Interviewer: The target is an HMA domain-containing protein, with this sequence: MKKHFKLIDLDCANCAAKMEAAIKKLDGVHDATVSFMTQKLTLDADDTRFDEILNEVVKVCKKVEPDCTIVR

The starting design is a helical minibinder of 90 residues: SEEEVREAAENFYELVAKMANLADKVESASDRDERRRYRRKLEKDLRKAEEYAEMLTKIYRRQGMYREAREIIRAYDRIEERAEDVLANN

Structure prediction before any mutation:
């Protein structure tokens, strides 16, 4: 399942790269893209566990970039 | 892609408009804690705007879109000058 999410307060391209790398390591994530320029997350993950994986993505992003918010 | 570049430029100009409003709020703040909060937001947005301007001008120049690149630079220089003045005096 592939979904797009807006990001609020993603402050730099290096921050985006760190978030993207962290999300890609999560179990059940097939691919992830975090774009500073468009302020968007694209998440491709297991259909049946997508909401569970998204919750883990939110936790990881908060740890890496506390000021950045994923708009659900 | 062409759509992504257009969206990024829109994000940049929206940020510049937000920064102009933040600069006004810093100047008009009556409470010291409120002014410090707005100052921090403006400082963060200034660094973000610089990064957008650098990335967008590189993209536009590579595509031969020199007018668009100059518009980005002018908008950034104007807001940078405004922000630096406000931060230095408040």
């Amino acid at each position: 399942m592939k979904k797009h999410f807006k990001l609020i307060d993603l402050d730099c391209a290096n921050c985006a790269a760190k978030m993207e790398a962290a999300i890609k390591k999560l179990d059940g994530v097939h691919d992830a893209t975090v774009s500073f320029m468009t302020q968007k997350l694209t998440l491709d993950a297991d259909d049946t566990r997508f909401d569970e994986i998204l919750n883990e993505v939110v936790k990881v992003c908060k740890k890496v970039e506390p000021d950045c918010t994923i708009v659900r | 892609s062409e759509e992504e570049v257009r969206e990024a430029a829109e994000n940049f100009y929206e940020l510049v408009a937000k920064m102009a409003n933040l600069a006004d709020k810093v100047e008009s703040a009556s409470d010291r804690d409120e002014r410090r909060r707005y100052r921090r937001k403006l400082e963060k947005d200034l660094r973000k705007a610089e990064e957008y301007a650098e990335m967008l001008t590189k993209i536009y120049r590579r595509q031969g879109m020199y007018r668009e690149a100059r518009e980005i630079i002018r908008a950034y220089d104007r807001i940078e000058e405004r922000a630096e003045d406000v931060l230095a005096n408040n």

Where do they meet?

Designer: Mostly at target loops, around Asp9 to Ala13, Phe36 to Lys40, and Asp67, which face the binder's first two helices. The structures are modelled, so every effect on binding is a prediction rather than a measurement.

Interviewer: What about swapping the binder's Ala8 to Phe and Lys48 to Phe?

Designer: Ala8, on helix 1, touches target Met37. Lys48, on helix 2, lies against target Phe36 and hydrogen-bonds to Gln39 and the Leu10 backbone. The variant scores far below the start, which remains our template, the best design so far. No reliable binding pose emerges. Lost hydrogen bonds or added bulk could be responsible.

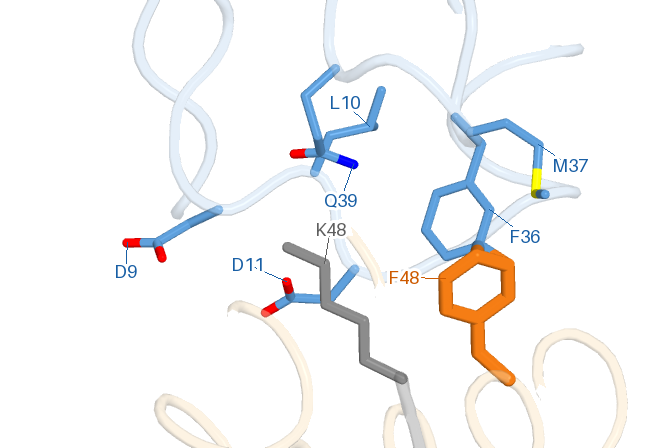
Lys48 to Phe near target Leu10, Phe36 and Gln39, with the old side chain gray, the new orange and target residues blue. In every panel, a dashed line is a polar contact in that particular model; only those that persist from model to model count as bonds in the text.

Interviewer: And Tyr52 to Thr with Leu56 to Arg?

Designer: On helix 2, Tyr52 rests against target Phe36 and Met37 and hydrogen-bonds to their backbone, while Leu56 grazes Met37. Computed binding drops sharply, leaving the binder's placement uncertain. Removing a ring and adding charge probably suit this hydrophobic patch poorly.

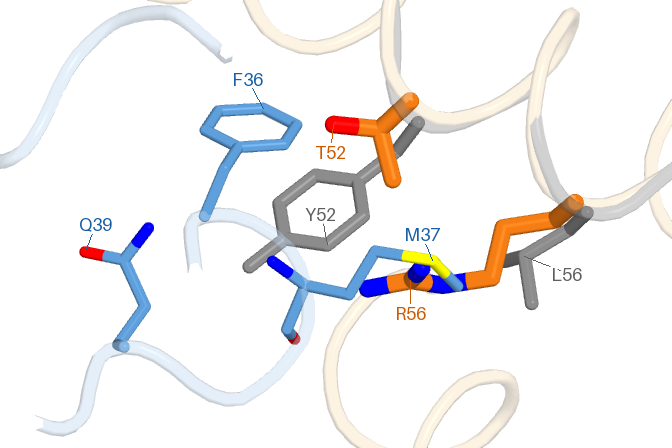
Tyr52 to Thr and Leu56 to Arg, overlaid on the template's pose beside target Phe36 and Met37.

Interviewer: Asn11 to Met and Lys48 to Ile?

Designer: Asn11, on helix 1, hydrogen-bonds to the target's Met37 backbone, and Lys48 to its Leu10 and Gln39. Predicted affinity is much lower, with no dependable pose. Neither new side chain can donate those bonds, which may be why.

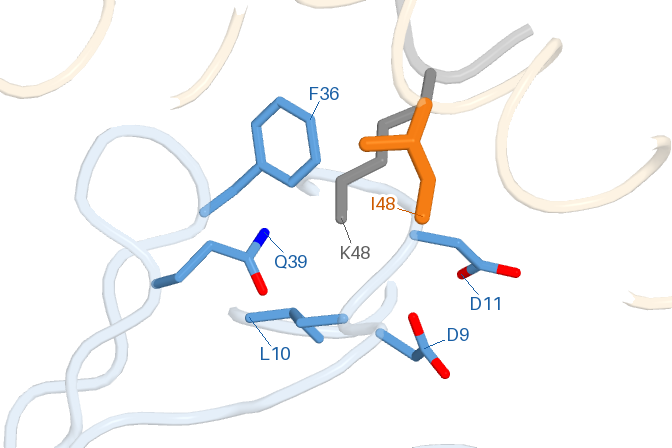
Lys48 to Ile near target Leu10, Phe36 and Gln39.

Interviewer: How about Glu51 to Tyr with Leu56 to Trp?

Designer: Glu51, on helix 2, touches target Cys12 and Phe36 and hydrogen-bonds to the Ala13 backbone. Leu56 sits at the edge of target Met37. The pair is predicted to destabilize the complex greatly. New contacts are uncertain, though either large ring might crowd the site.

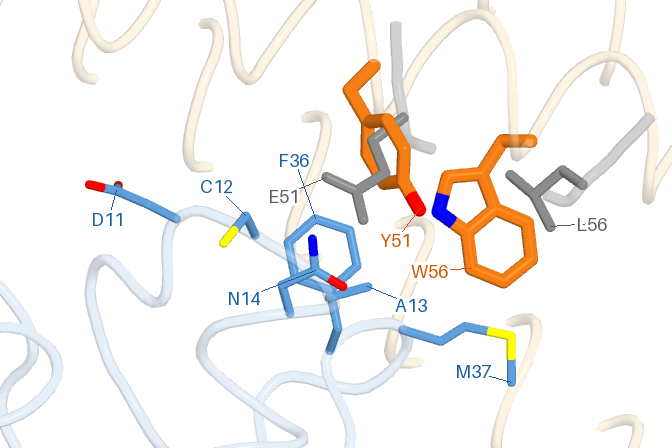
Glu51 to Tyr and Leu56 to Trp near target Ala13, Phe36 and Met37.

Interviewer: Glu51 to Lys alone?

Designer: That reverses the charge beside target Ala13, and it scores far below the template. No clear pose appears, plausibly because lysine cannot accept a hydrogen bond from a backbone NH.

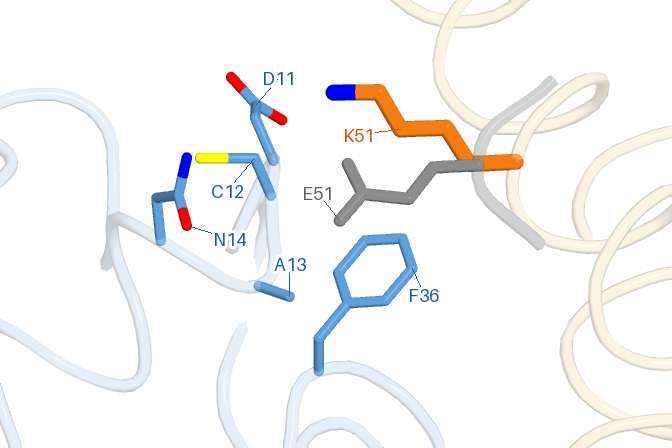
Glu51 to Lys near target Cys12 and Ala13.

Interviewer: Glu51 to Val?

Designer: A short hydrophobic branch replaces the glutamate against target Cys12, Ala13 and Phe36. Computed binding goes down, though less steeply than with lysine. The pose is unresolved, but valine also lacks a hydrogen-bond acceptor.

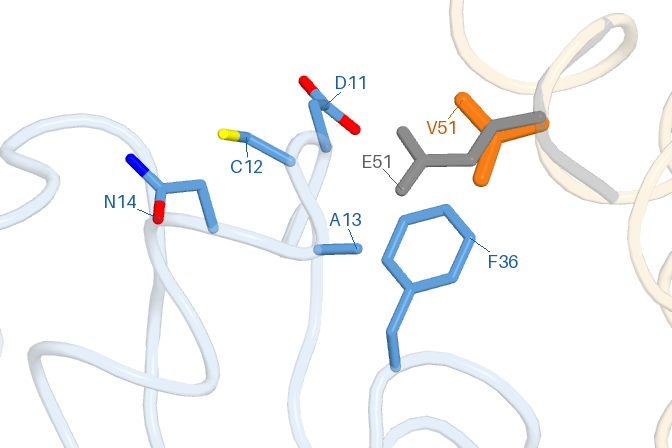
Glu51 to Val near target Cys12, Ala13 and Phe36.

Interviewer: What if Glu51 to Val comes with Tyr52 to Thr?

Designer: Between them, the original residues hydrogen-bond to the target backbone at Ala13, Phe36 and Met37. Predicted affinity is far lower, without a trustworthy pose. The loss exceeds that from valine alone, suggesting that threonine adds its own cost.

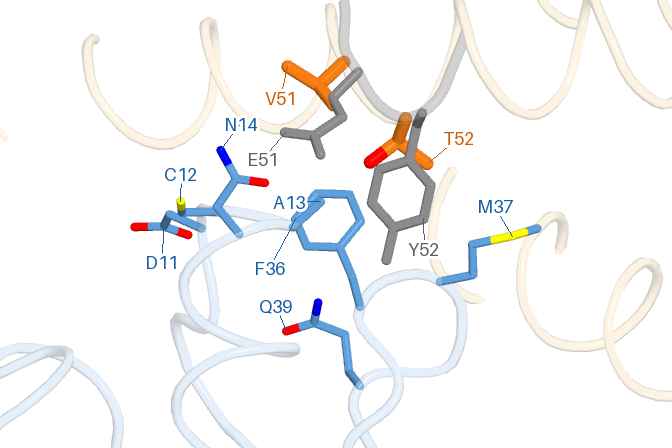
Glu51 to Val and Tyr52 to Thr near target Ala13, Phe36 and Met37.

Interviewer: Lys44 to His and Glu51 to Phe?

Designer: Lys44, on helix 2, forms a salt bridge with target Asp67, while Glu51 holds the target's Ala13 backbone. These swaps are predicted to diminish binding severely. The binder has no convincing placement, perhaps because both polar links suffer.

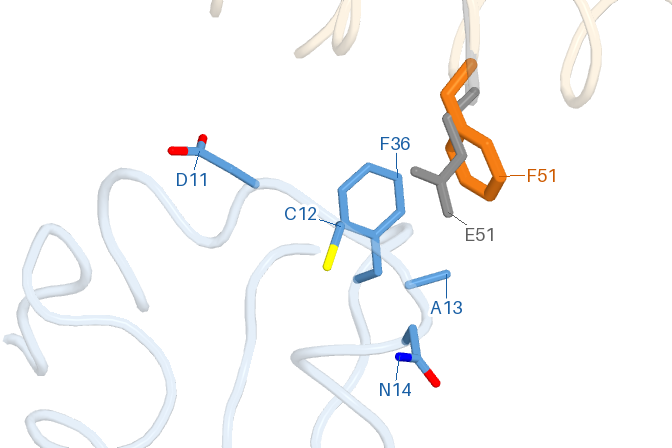
Glu51 to Phe near target Cys12, Ala13 and Phe36.

Interviewer: Glu4 to Asp and Tyr52 to Phe?

Designer: Glu4, on helix 1, touches target Thr38, and Tyr52 both packs and hydrogen-bonds at target Phe36 and Met37. This variant scores above the template and replaces it. Asp4 and Phe52 keep the packing, while the hydroxyl's bonds disappear. The ring seems to matter more than the hydroxyl, although either swap could supply the gain.

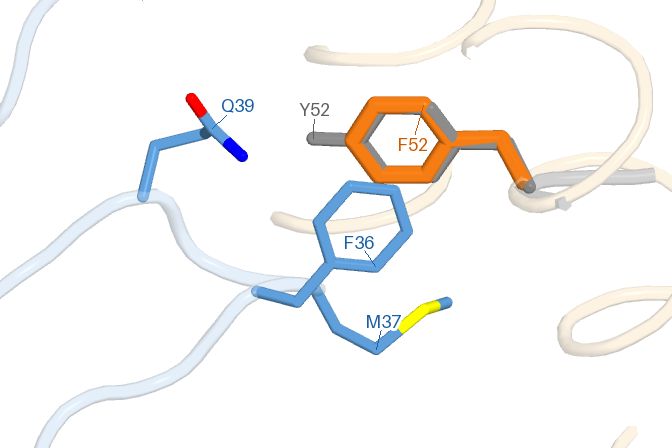
Tyr52 to Phe near target Phe36 and Met37.

Interviewer: What about Ala8 to Met with Ile59 to Met?

Designer: Ala8 contacts target Met37, which Ile59 on helix 2 only brushes. Computed binding goes down, so neither swap stays. Met8 reaches target Met37 and Thr38, but Asp4 loses its hold on Thr38, and Met59 makes no lasting contact. The longer side chain at position 8 may displace Asp4.

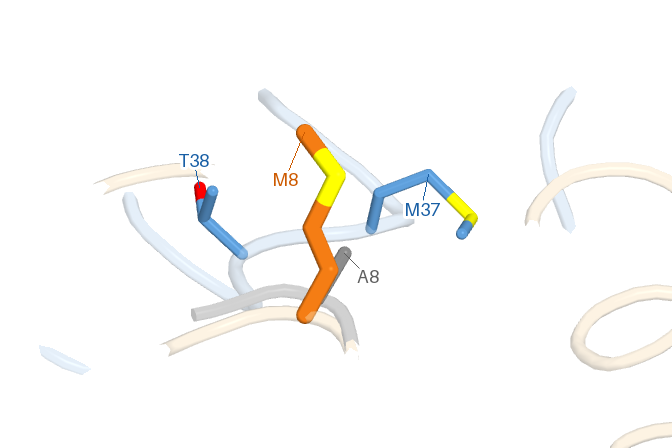
Ala8 to Met near target Met37 and Thr38.

Interviewer: Met55 to Ile?

Designer: Met55, on helix 2, lies against target Phe36 and Met37. The swap is predicted to boost binding and joins the template. Isoleucine has the same partners, so the contacts alone don't explain the gain. Its stiffer side chain may lose less freedom on binding.

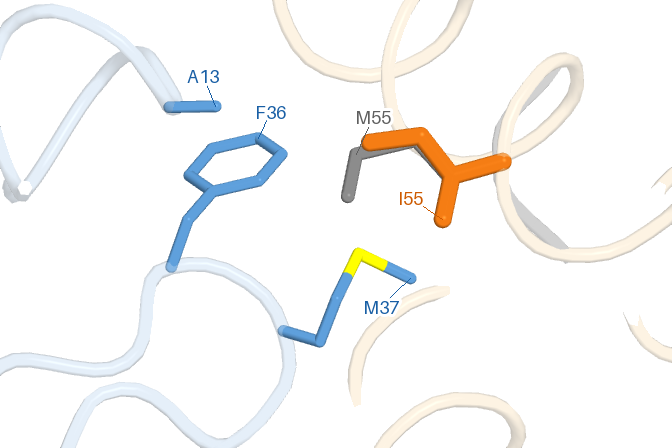
Met55 to Ile near target Phe36 and Met37.

Interviewer: Asp4 to Glu with Lys41 to Arg?

Designer: Asp4 touches target Thr38, while Lys41 on helix 2 has no consistent partner. Predicted affinity is much higher, and both swaps carry forward. The restored Glu4 still meets Thr38. Arg41 leans on target Asp9 and forms salt bridges with Asp9, Asp11 and Asp67. Meanwhile, binder Lys44 loses a bridge to target Asp11, and binder Asp45 sits near the like-charged target Asp9. Arginine's broad charged group probably outweighs those costs, though no variant isolates it.

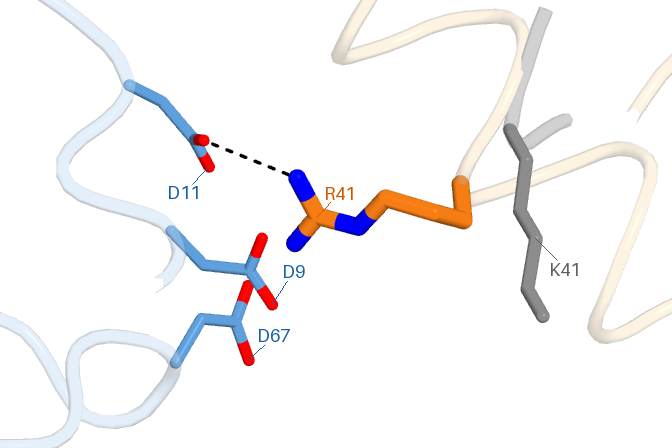
Lys41 to Arg near target Asp9, Asp11 and Asp67.

Interviewer: Arg47 to Gln and Asp85 to Glu?

Designer: Neither Arg47 on helix 2 nor Asp85 on helix 3 regularly touches the target. Computed binding is essentially unchanged, and the template stays. Their replacements also find no steady partner, which likely explains it.

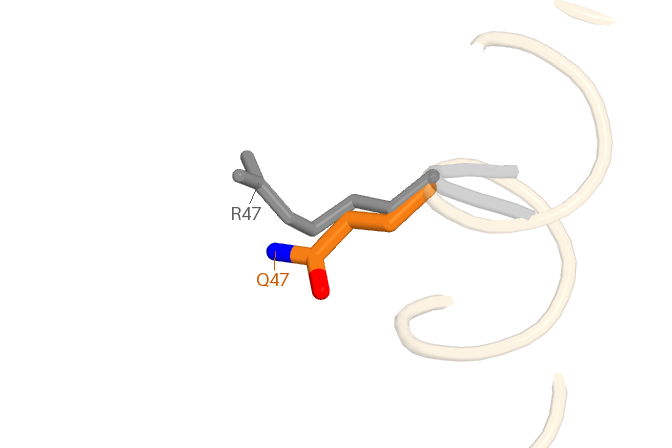
Arg47 to Gln, with no target residue close enough to show.

Interviewer: And Arg47 to Gln with Glu51 to Asp?

Designer: Arg47 lies outside the interface, while Glu51 nestles against target Cys12, Ala13 and Phe36. The variant scores far below the template. Gln47 stays unengaged, Asp51 keeps only Phe36, and binder Ile55 loses its Phe36 contact. Since Gln47 appears harmless in the previous variant, suspicion falls on the aspartate.

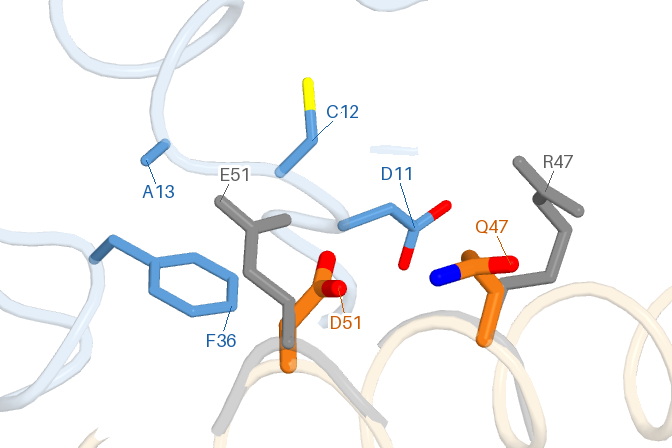
Glu51 to Asp and Arg47 to Gln, with target Cys12, Ala13 and Phe36.

Interviewer: Glu51 to Asp by itself?

Designer: This shortens the side chain bonded to target Ala13 by one carbon, and it is predicted to destabilize the complex greatly. Again only the target Phe36 contact survives. The charge is the same, so reach appears to be what is missing.

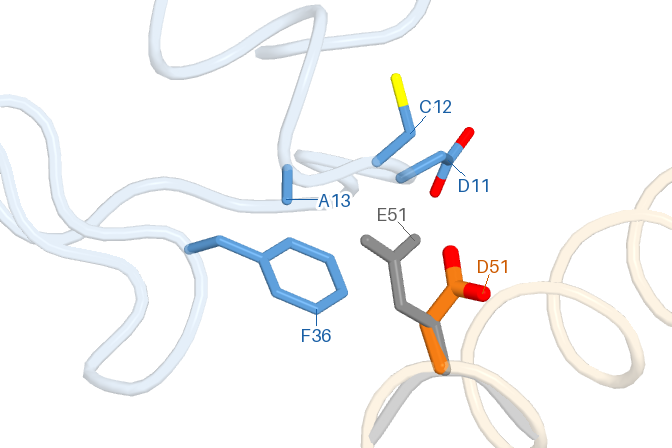
Glu51 to Asp near target Cys12, Ala13 and Phe36.

Interviewer: Lys48 to Met with Glu51 to Ile?

Designer: Lys48 hydrogen-bonds to target Leu10 and Gln39, Glu51 to target Ala13, and both touch Phe36. Predicted affinity is far lower, and the pose becomes unreliable. Hydrophobic side chains apparently cannot stand in for this polar pair.

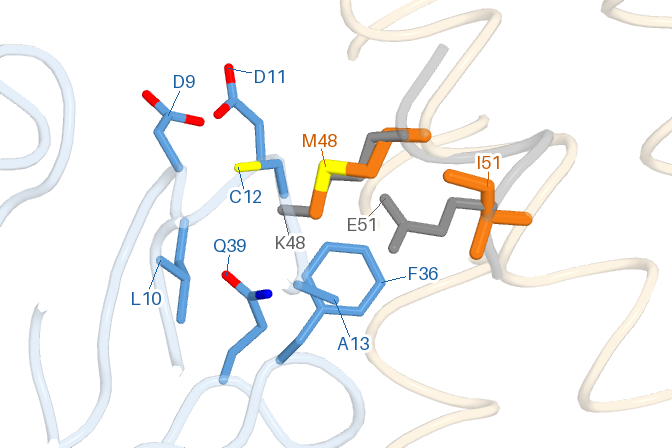
Lys48 to Met and Glu51 to Ile near target Leu10, Ala13, Phe36 and Gln39.

Interviewer: Which design comes out best overall?

Designer: The one carrying Lys41 to Arg, Tyr52 to Phe and Met55 to Ile. It scores far above the start, with a confidently modelled interface: SEEEVREAAENFYELVAKMANLADKVESASDRDERRRYRRRLEKDLRKAEEFAEILTKIYRRQGMYREAREIIRAYDRIEERAEDVLANN

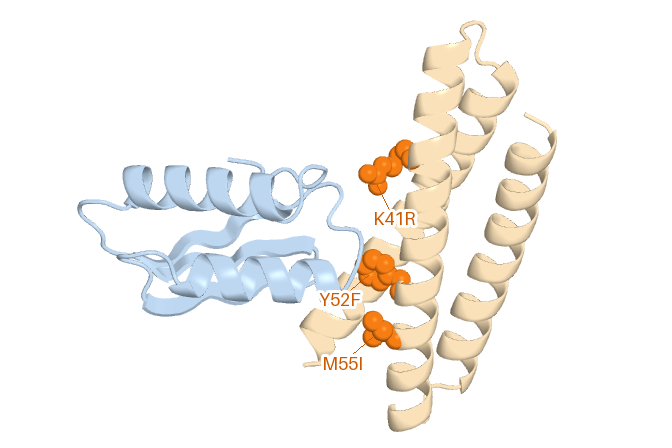
The final complex, with the target pale blue, the binder pale orange and side chains that differ from the start as orange spheres.

Interviewer: So what does this target want from a binder?

Designer: The predictions favor three features along helix 2. Arg41, supported by Lys44, offers positive charge to the target's aspartates. Lys48 and Glu51 provide a long hydrogen-bond donor and acceptor for the target backbone, though Lys48 is never swapped alone. Phe52 and Ile55 cover target Phe36 and Met37 with an aromatic ring and a branched hydrophobe, and Leu56 adds contact with Met37.

On helix 1, the favored design keeps Ala8 small, Asn11 bonded to the target backbone, Glu4 against target Thr38, and Glu7 and Lys18 paired with target Lys40 and Asp9, respectively. The predictions argue most clearly against replacing Glu51, even with aspartate. Paired swaps also caution against a hydrophobic residue at 48, a small polar one at 52, and extra bulk at 8.